# Designing a minibinder against a Kp4-domain-containing protein

The target is a Kp4-domain-containing protein from Sordariales.

Target sequence: MKLSSIISFAAFSSALALPTSADQSENPATLVTRDLGINCRGSVLCNAPAYGDNAAKRLQAYINNGIQTSRVYRNGEHIACVSRDGTGLRTKGGFCAFLQGTTRNIDGGSIKLLIGYIVNHGCVVCGSVPIDYQNGSNNPANGILTINAVEDTANPCLNGIC

Starting binder: NEELKEKFKEFVKKAKKAESSLGFFKLMLAMLLEILDTLDENSPEYKAMQKFFDEFVDFVDDNDLDLTKEEKEEFLKRFEKLFYEVFQ

A model of the two together, with the target as the first chain:
């Protein structure tokens, strides 16, 4: 017997989904969706304090205090992480900052600016900002810096600047 | 173990009273994560609990954090059954 109200979910990737890019490909004549620019969206785990809290400001602090401004980051590379227990002793999950949807290499100085935009936008836990925001564009076509849930912060860093 | 069982009983009382989908989700996540932190990650018990965790998170995400009363009750029943299978 099928449980029609509970559908088997093969959407494991959607728990880590990035709400920032999916809508722009489907919106020919509508208003620019909230996913096309700076936003505070992320995984449903961003709504669970037990998975992590105040991640945006904590990540900003790690980045501001520890990032090497000349270091270059690539798409998908974890830049900074907050473990879900807040201590970094033993945890498999938490929130990280990383680049997404870009072929560009972005330096640490730009990362400092970008994380600041997310925090100043009012994001508490998760959020995303277009890389081109530092150039005056709210268009994510060339990628984003995002803060979102990850299954394992320990690869490559447990807690702090990666 | 007895401390965790007592926490679970209190969690069930709170979860049954939760009026909002967000409140229910927060309670479920907090209890699930505490249990997962207790279990050996290589055990079949951990794997079963992790599978339930993933299934619940995916369901909530798919429904935009908007659950019916019946859906909350069903997930709570499944969690209770799994908890007592794991911790007898």
């Amino acid at each position: 017997m099928k449980l029609s109200s509970i559908i088997s979910f093969a959407a494991f990737s959607s728990a880590l989904a990035l709400p920032t890019s999916a809508d722009q490909s489907e919106n020919p004549a509508t208003l620019v969706t909230r996913d096309l620019g700076i936003n505070c969206r992320g995984s449903v785990l961003c709504n669970a304090p037990a998975y992590g809290d105040n991640a945006a400001k904590r990540l900003q602090a790690y980045i501001n205090n520890g990032i090497q401004t000349s270091r270059v980051y690539r798409n998908g590379e974890h830049i900074a992480c907050v473990s879900r227990d807040g201590t970094g002793l033993r945890t498999k999950g938490g929130f990280c900052a990383f680049l997404q949807g870009t072929t560009r290499n972005i330096d640490g100085g730009s990362i400092k600016l970008l994380i600041g935009y997310i925090v100043n936008h009012g994001c508490v836990v998760c959020g995303s900002v277009p890389i081109d925001y530092q150039n005056g564009s709210n268009n994510p076509a060339n990628g984003i810096l995002t803060i979102n849930a990850v299954e394992d912060t320990a690869n490559p860093c447990l807690n702090g600047i990666c | 173990n007895e401390e965790l069982k007592e926490k679970f009983k209190e969690f069930v009382k709170k979860a049954k009273k939760a009026e909002s989908s967000l409140g229910f989700f927060k309670l479920m996540l907090a209890m699930l994560l505490e249990i997962l932190d207790t279990l050996d990650e290589n055990s079949p018990e951990y794997k079963a609990m992790q599978k339930f965790f993933d299934e619940f998170v995916d369901f909530v995400d798919d429904n935009d954090l908007d659950l019916t009363k019946e859906e909350k009750e069903e997930f709570l029943k499944r969690f209770e059954k799994l908890f007592y299978e794991v911790f007898q």

All structures and binding outcomes here are computed predictions, not laboratory measurements.

1. How would K26E with F59E change the interaction with the target? Prediction: it would weaken it greatly. The binder's Lys26, in helix 2, rests against target Pro49, while its Phe59, in helix 3, makes no lasting contact. With glutamate at both positions, the binder cannot be placed reliably, and either replacement could be responsible.

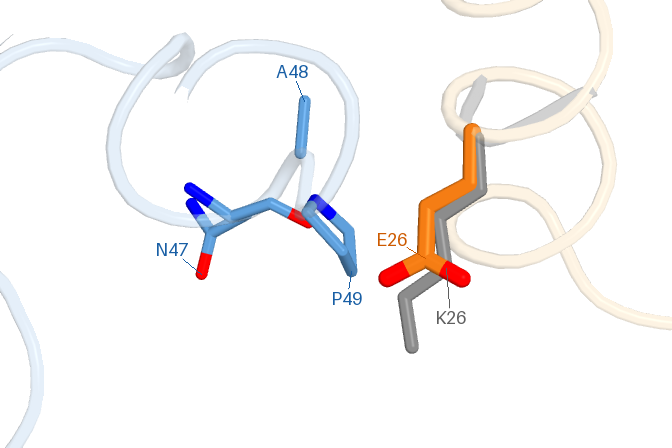
K26E overlaid on the earlier pose near target Asn47, Ala48 and Pro49, with the old side chain gray, the new one orange and target residues blue. Here and below, any dashes link polar atoms that lie close in one sampled model; some don't hold up in repeat predictions, and the text doesn't count them.

2. Could you tell me whether L33E with L65Y improves affinity? Prediction: no, affinity drops sharply. Leu33, in binder helix 2, lies against target Ala50, Tyr51 and Arg84. Glutamate loses Tyr51 but forms salt bridges with target Arg84 and Arg90. In a binder loop, Leu65 touches target Val44 and Asn47; tyrosine adds hydrogen bonds to Asn47 and the backbone from Gly42 to Val44. These bonds belong to a different pose, and evidently do not make up for the original fit.

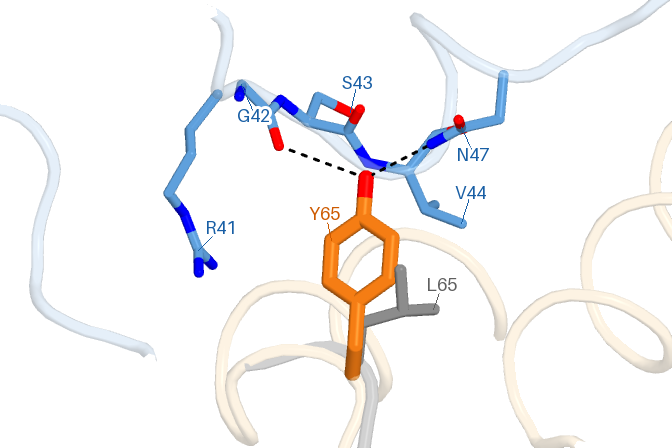
L65Y near target Gly42, Ser43, Val44 and Asn47, with the old binder overlaid on the new pose.

3. Up, down or flat: how does D37R affect binding? Prediction: far down. Asp37, in binder helix 2, forms a salt bridge with target Arg84. Arginine would set positive charge against positive charge, which probably explains why no dependable pose emerges.

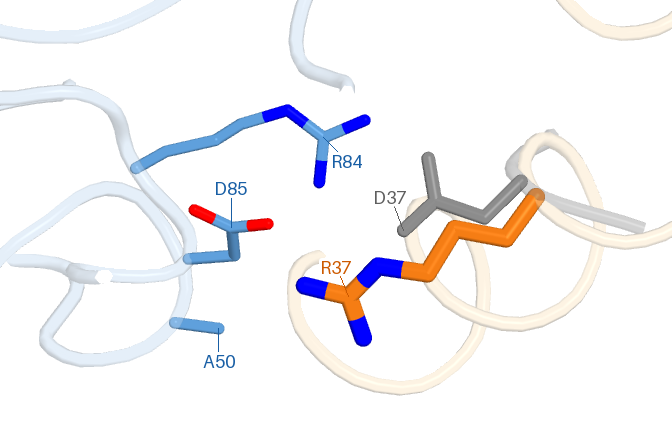
D37R overlaid on the earlier pose near target Ala50, Arg84 and Asp85.

4. Might the variant with D62R and L65Y bind more poorly? Prediction: yes, much more poorly. Asp62, in binder helix 3, has no stable target contact, while Leu65 meets target Val44 and Asn47. The variant's placement is uncertain. Both Tyr65 variants fare badly, casting suspicion on the bulkier ring, but neither tests it alone.

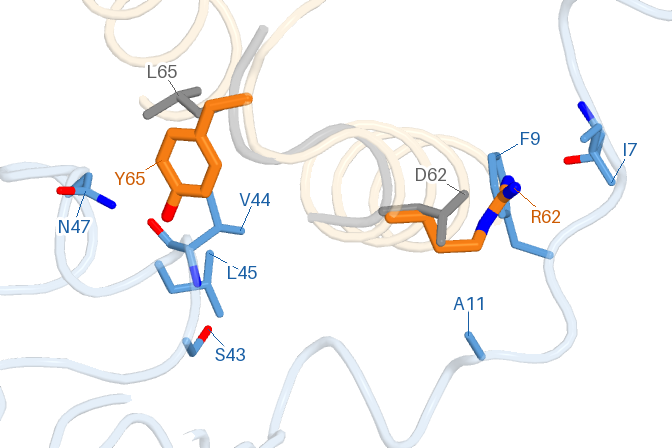
L65Y and D62R overlaid on the earlier pose near target Ser43, Val44, Leu45 and Asn47.

5. Is the binder worse after K26Q and D61N than the running best? Prediction: yes, it binds far worse. Binder Gln26 trades the Pro49 contact for a hydrogen bond to the backbone of target Asn47. In binder helix 3, Asn61 keeps aspartate's contact with target Val44 and bonds to its backbone. The pose shifts, bringing binder Leu39 to target Arg90 and Val60 to Val44, but separating binder Glu41 from target Lys92 and Leu65 from Asn47. New hydrogen bonds alone do not ensure a better design.

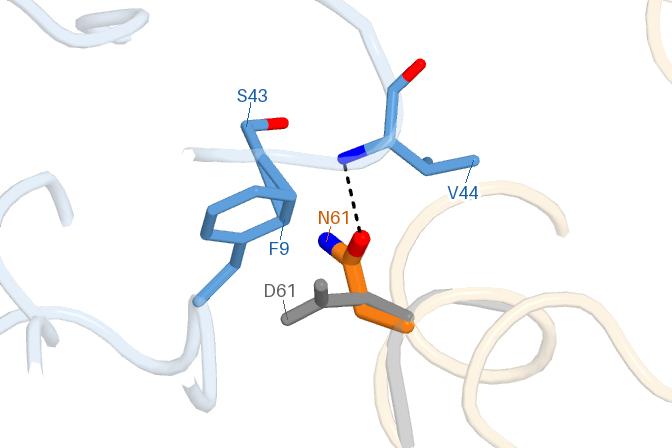
D61N near target Phe9, Ser43 and Val44, with the old binder overlaid on the new pose.

6. What would L33D do to the interaction? Prediction: it would weaken it severely. Short, charged aspartate is a poor substitute for the binder leucine covering target Ala50, Tyr51 and Arg84, and the binder finds no convincing position. The site appears to need nonpolar bulk despite the nearby arginine.

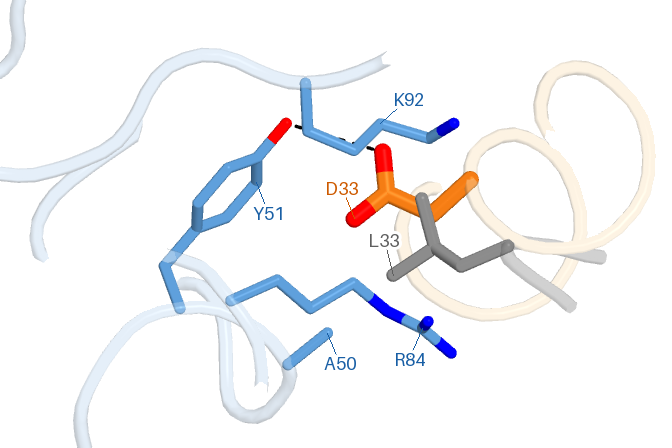
L33D near target Ala50, Tyr51, Arg84 and Lys92.

7. Does F59Y improve affinity? Prediction: no, affinity is about steady. Neither ring at this helix 3 position engages the target consistently, so the added hydroxyl seems to matter little. The pose shifts and binder Glu41 loses target Lys92, at no clear cost. The starting design remains the running best.

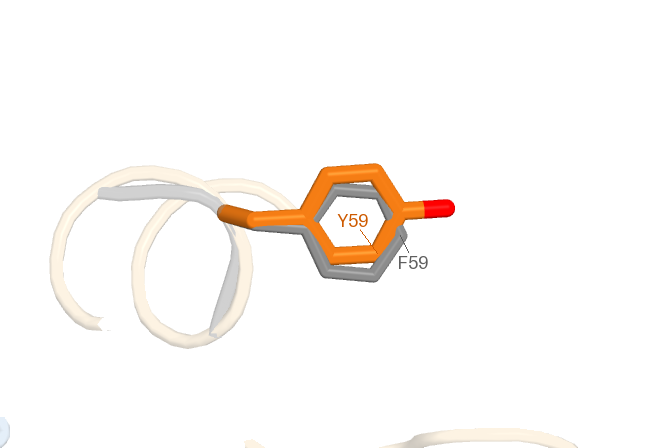
F59Y, with the old binder overlaid on the new pose and no target residue close enough to draw.

8. Does E41S send binding up, down or leave it flat? Prediction: steeply down. Glu41, in a binder loop, pairs with target Lys92; short, neutral serine makes no lasting contact. The pose shifts and binder Leu65 leaves target Asn47. Since F59Y loses the same salt bridge harmlessly, that loss cannot be the whole explanation.

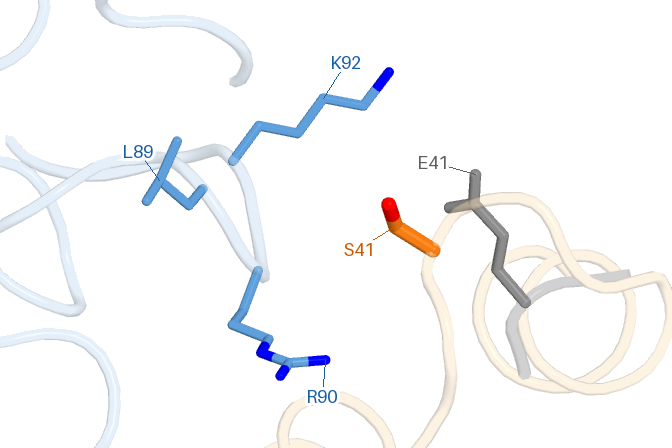
E41S near target Leu89, Arg90 and Lys92.

9. Should the Y46E variant be expected to bind more poorly? Prediction: yes, far more poorly. Tyr46, in binder helix 3, only grazes target Lys92. Glutamate might seem a good partner for lysine, yet no trustworthy pose results. The contacts do not explain this; perhaps the ring supports the binder's own fold.

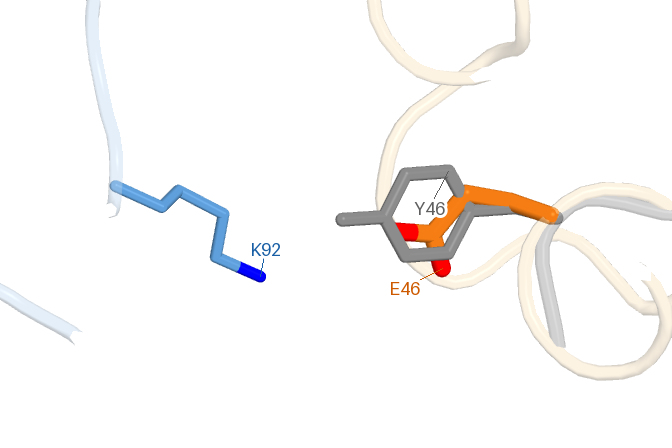
Y46E overlaid on the earlier pose near target Lys92.

10. Do V60I and E71L make a worse binder than the running best? Prediction: yes, a much worse one. Val60, in binder helix 3, just brushes target Val44, and Glu71, in helix 4, has no regular target partner. The variant cannot be positioned with confidence, and these sparse contacts do not show why.

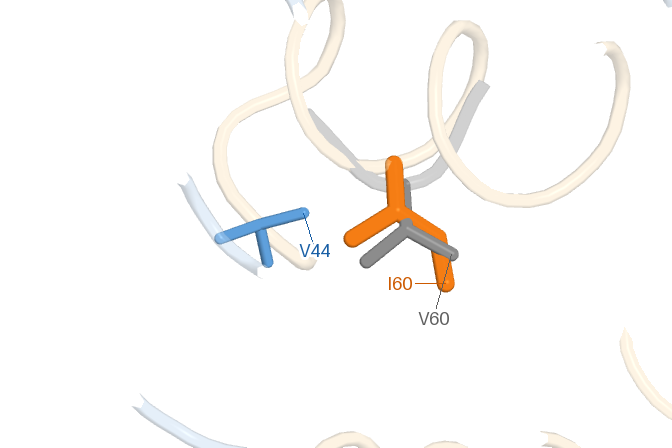
V60I overlaid on the earlier pose near target Val44.

11. How would L33P change the interaction? Prediction: it would weaken it greatly. Proline offers less surface to target Ala50, Tyr51 and Arg84, and lacks the backbone hydrogen needed for regular bonding within binder helix 2. Either could explain the absence of a reliable pose.

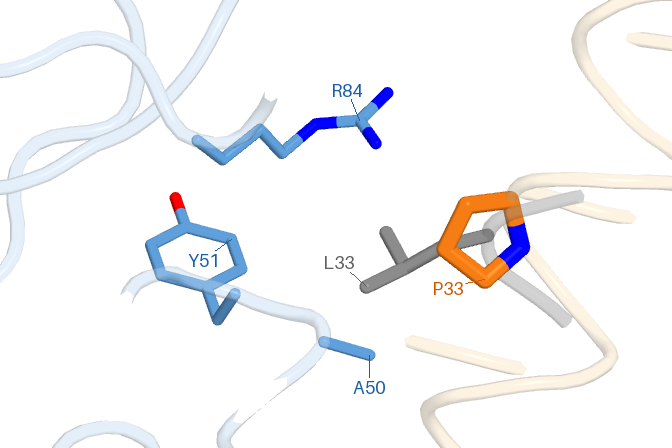
L33P overlaid on the earlier pose near target Ala50, Tyr51 and Arg84.

12. Can you tell me whether D61L improves affinity? Prediction: no, it falls sharply. Binder Asp61 touches target Val44, so leucine looks like a natural nonpolar match, but the pose becomes uncertain. Asparagine here also belongs to a poor variant, suggesting that aspartate's charge contributes something the contact does not reveal.

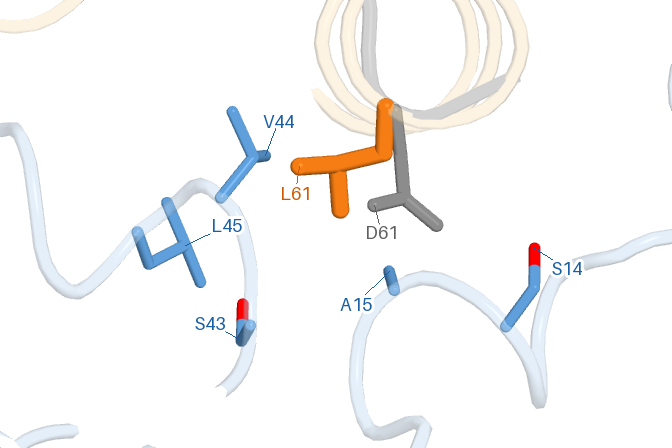
D61L overlaid on the earlier pose near target Ser43, Val44 and Leu45.

13. Up, down or flat: how does Q50K with F87V affect binding? Prediction: up. In binder helix 3, Gln50 has no steady partner, whereas lysine forms a salt bridge with target Glu151. Position 87, near the binder's end, makes no lasting contact in either form. The pose shifts, breaking the Glu41 bridge to target Lys92 and bringing binder Asp37 and Asp54 near the like charges of target Asp85 and Glu151, respectively. The new bridge is a plausible cause of the gain, but neither replacement is tested alone. Both enter the running best.

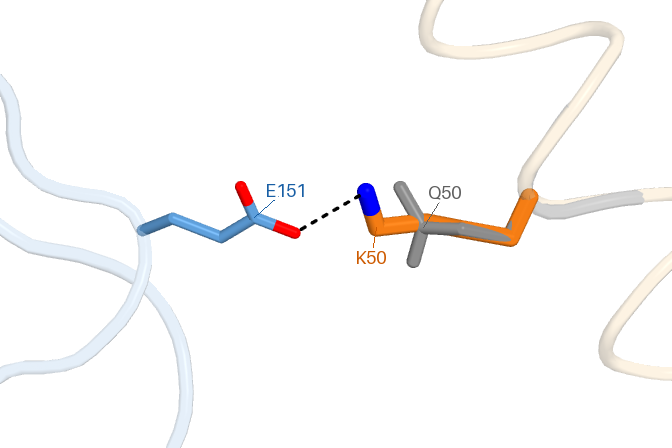
Q50K near target Glu151, with the old binder overlaid on the new pose.

14. Might adding K26Q alone give poorer binding? Prediction: no, it should bind better. Binder Gln26 keeps lysine's contact with target Pro49, and its amide hydrogen-bonds to the backbone of Asn47. Binder Glu41 regains target Lys92, and Asp37 is no longer close to target Asp85. This points to D61N as the trouble in variant 5, although the background sequence differs. K26Q is carried forward.

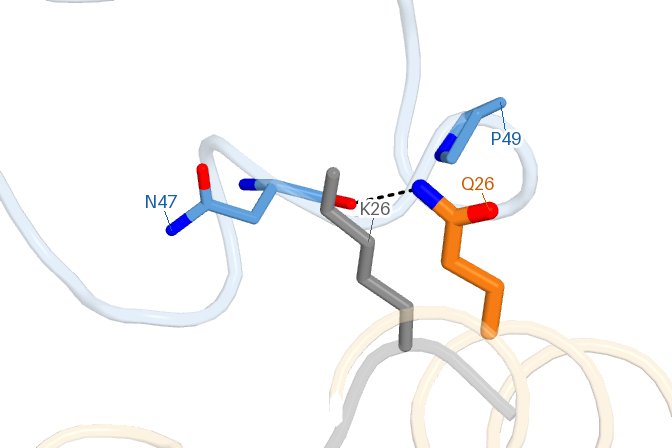
K26Q near target Asn47 and Pro49.

15. Is the binder worse after D54R than the running best? Prediction: yes, it binds worse. In binder helix 3, arginine turns a like-charge encounter with target Glu151 into a salt bridge, but the pose shifts. The contacts alone would suggest a gain; possibly Arg54 competes with binder Lys50 for the same partner. Asp54 stays.

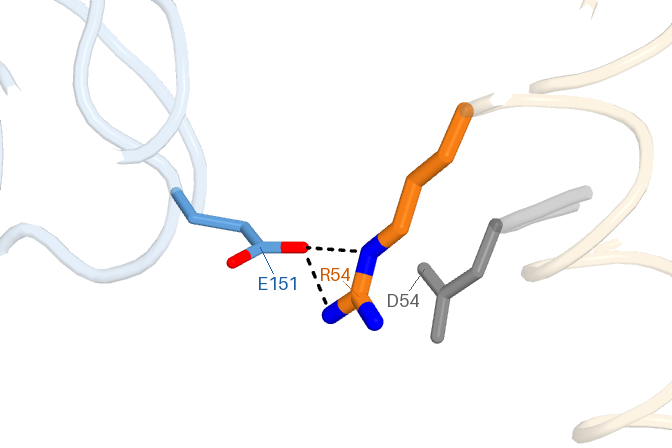
D54R near target Glu151.

16. How would L22F with E41Y alter the interaction? Prediction: it would weaken it drastically. Leu22, in binder helix 2, skims target Asn47, while Glu41 pairs with target Lys92. The variant has no dependable pose. Losing the acid, as in E41S, may contribute, but the larger ring at position 22 could also interfere.

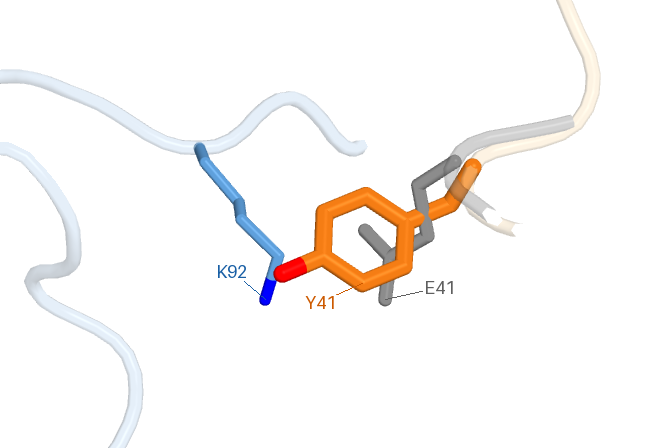
E41Y overlaid on the earlier pose near target Lys92.

17. Does L29V improve affinity? Prediction: yes, affinity improves. In binder helix 2, valine keeps leucine's contacts with target Leu45 and Ala48. Binder Phe25 now reaches Leu45 too, and Asp37 gains contact and a salt bridge with target Arg90. The smaller side chain may let the helix settle more snugly. L29V joins the running best.

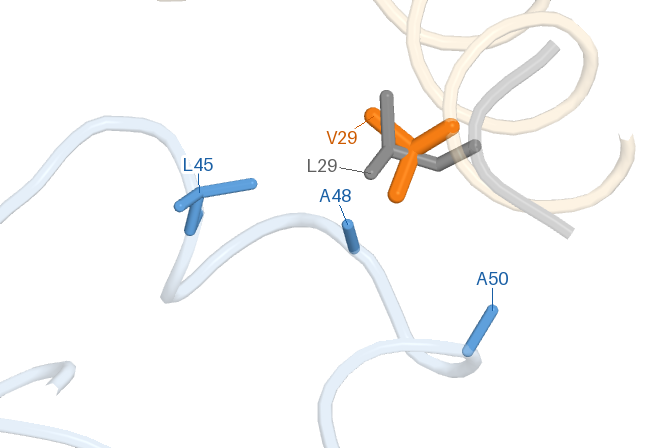
L29V near target Leu45, Ala48 and Ala50.

18. Is binding up, down or flat with L22E and L33V? Prediction: down. Binder Glu22, like leucine, only brushes target Asn47. Val33 retains target Arg84 but loses Ala50 and Tyr51. Binder Phe53 picks up Tyr51, while Asp37 loses target Arg90. Valine is probably too short here, though L22E may share the blame.

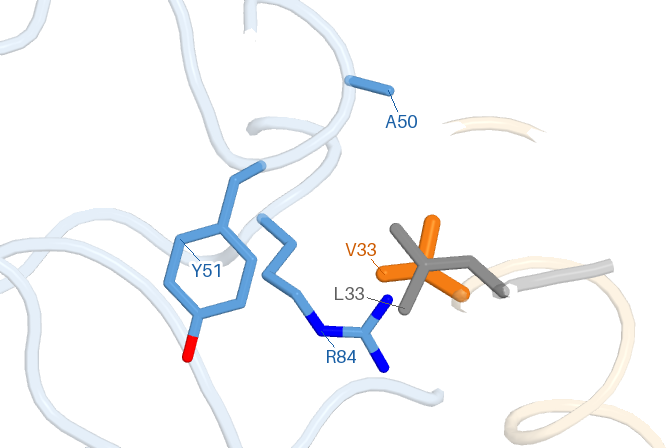
L33V near target Ala50, Tyr51 and Arg84.

The best design overall is variant 17, carrying K26Q, L29V, Q50K and F87V. It is predicted to bind far better than the start, with a confidently modelled interface.

Final binder: NEELKEKFKEFVKKAKKAESSLGFFQLMVAMLLEILDTLDENSPEYKAMKKFFDEFVDFVDDNDLDLTKEEKEEFLKRFEKLFYEVVQ

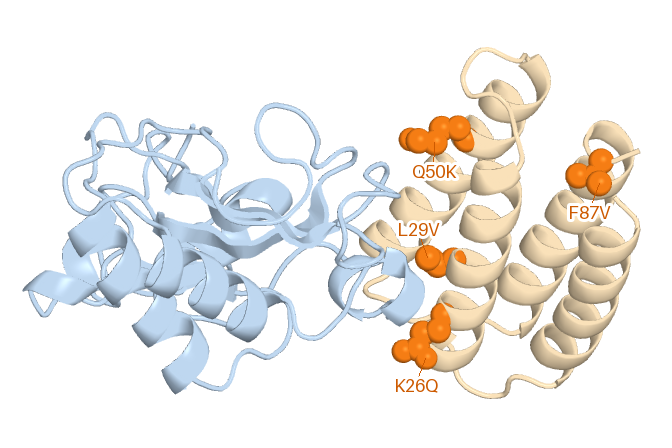
The final complex, with the target pale blue, the binder pale orange and side chains that differ from the start as orange spheres.

The predictions favor nonpolar side chains of well-matched size over the target's helical patch from Val44 to Tyr51. Binder Phe25 covers Val44, Leu45 and Ala48, compact Val29 fits against Leu45 and Ala48, and longer Leu33 reaches Ala50, Tyr51 and Arg84. Binder Val57 meets Leu45, while Asp61 and Leu65 lie against Val44.

Around this patch, they favor a neutral amide at binder position 26 for the backbone of target Asn47, an acid at 37 for Arg84 and Arg90, and an acid at 41 facing Lys92. With less certainty, they favor lysine at 50 for target Glu151.

They argue against charge, proline or a shorter side chain at binder position 33, arginine at 37 or 54, and replacing Glu41, Tyr46 or Asp61. An added salt bridge or hydrogen bond is best judged by what happens to the rest of the modelled interface.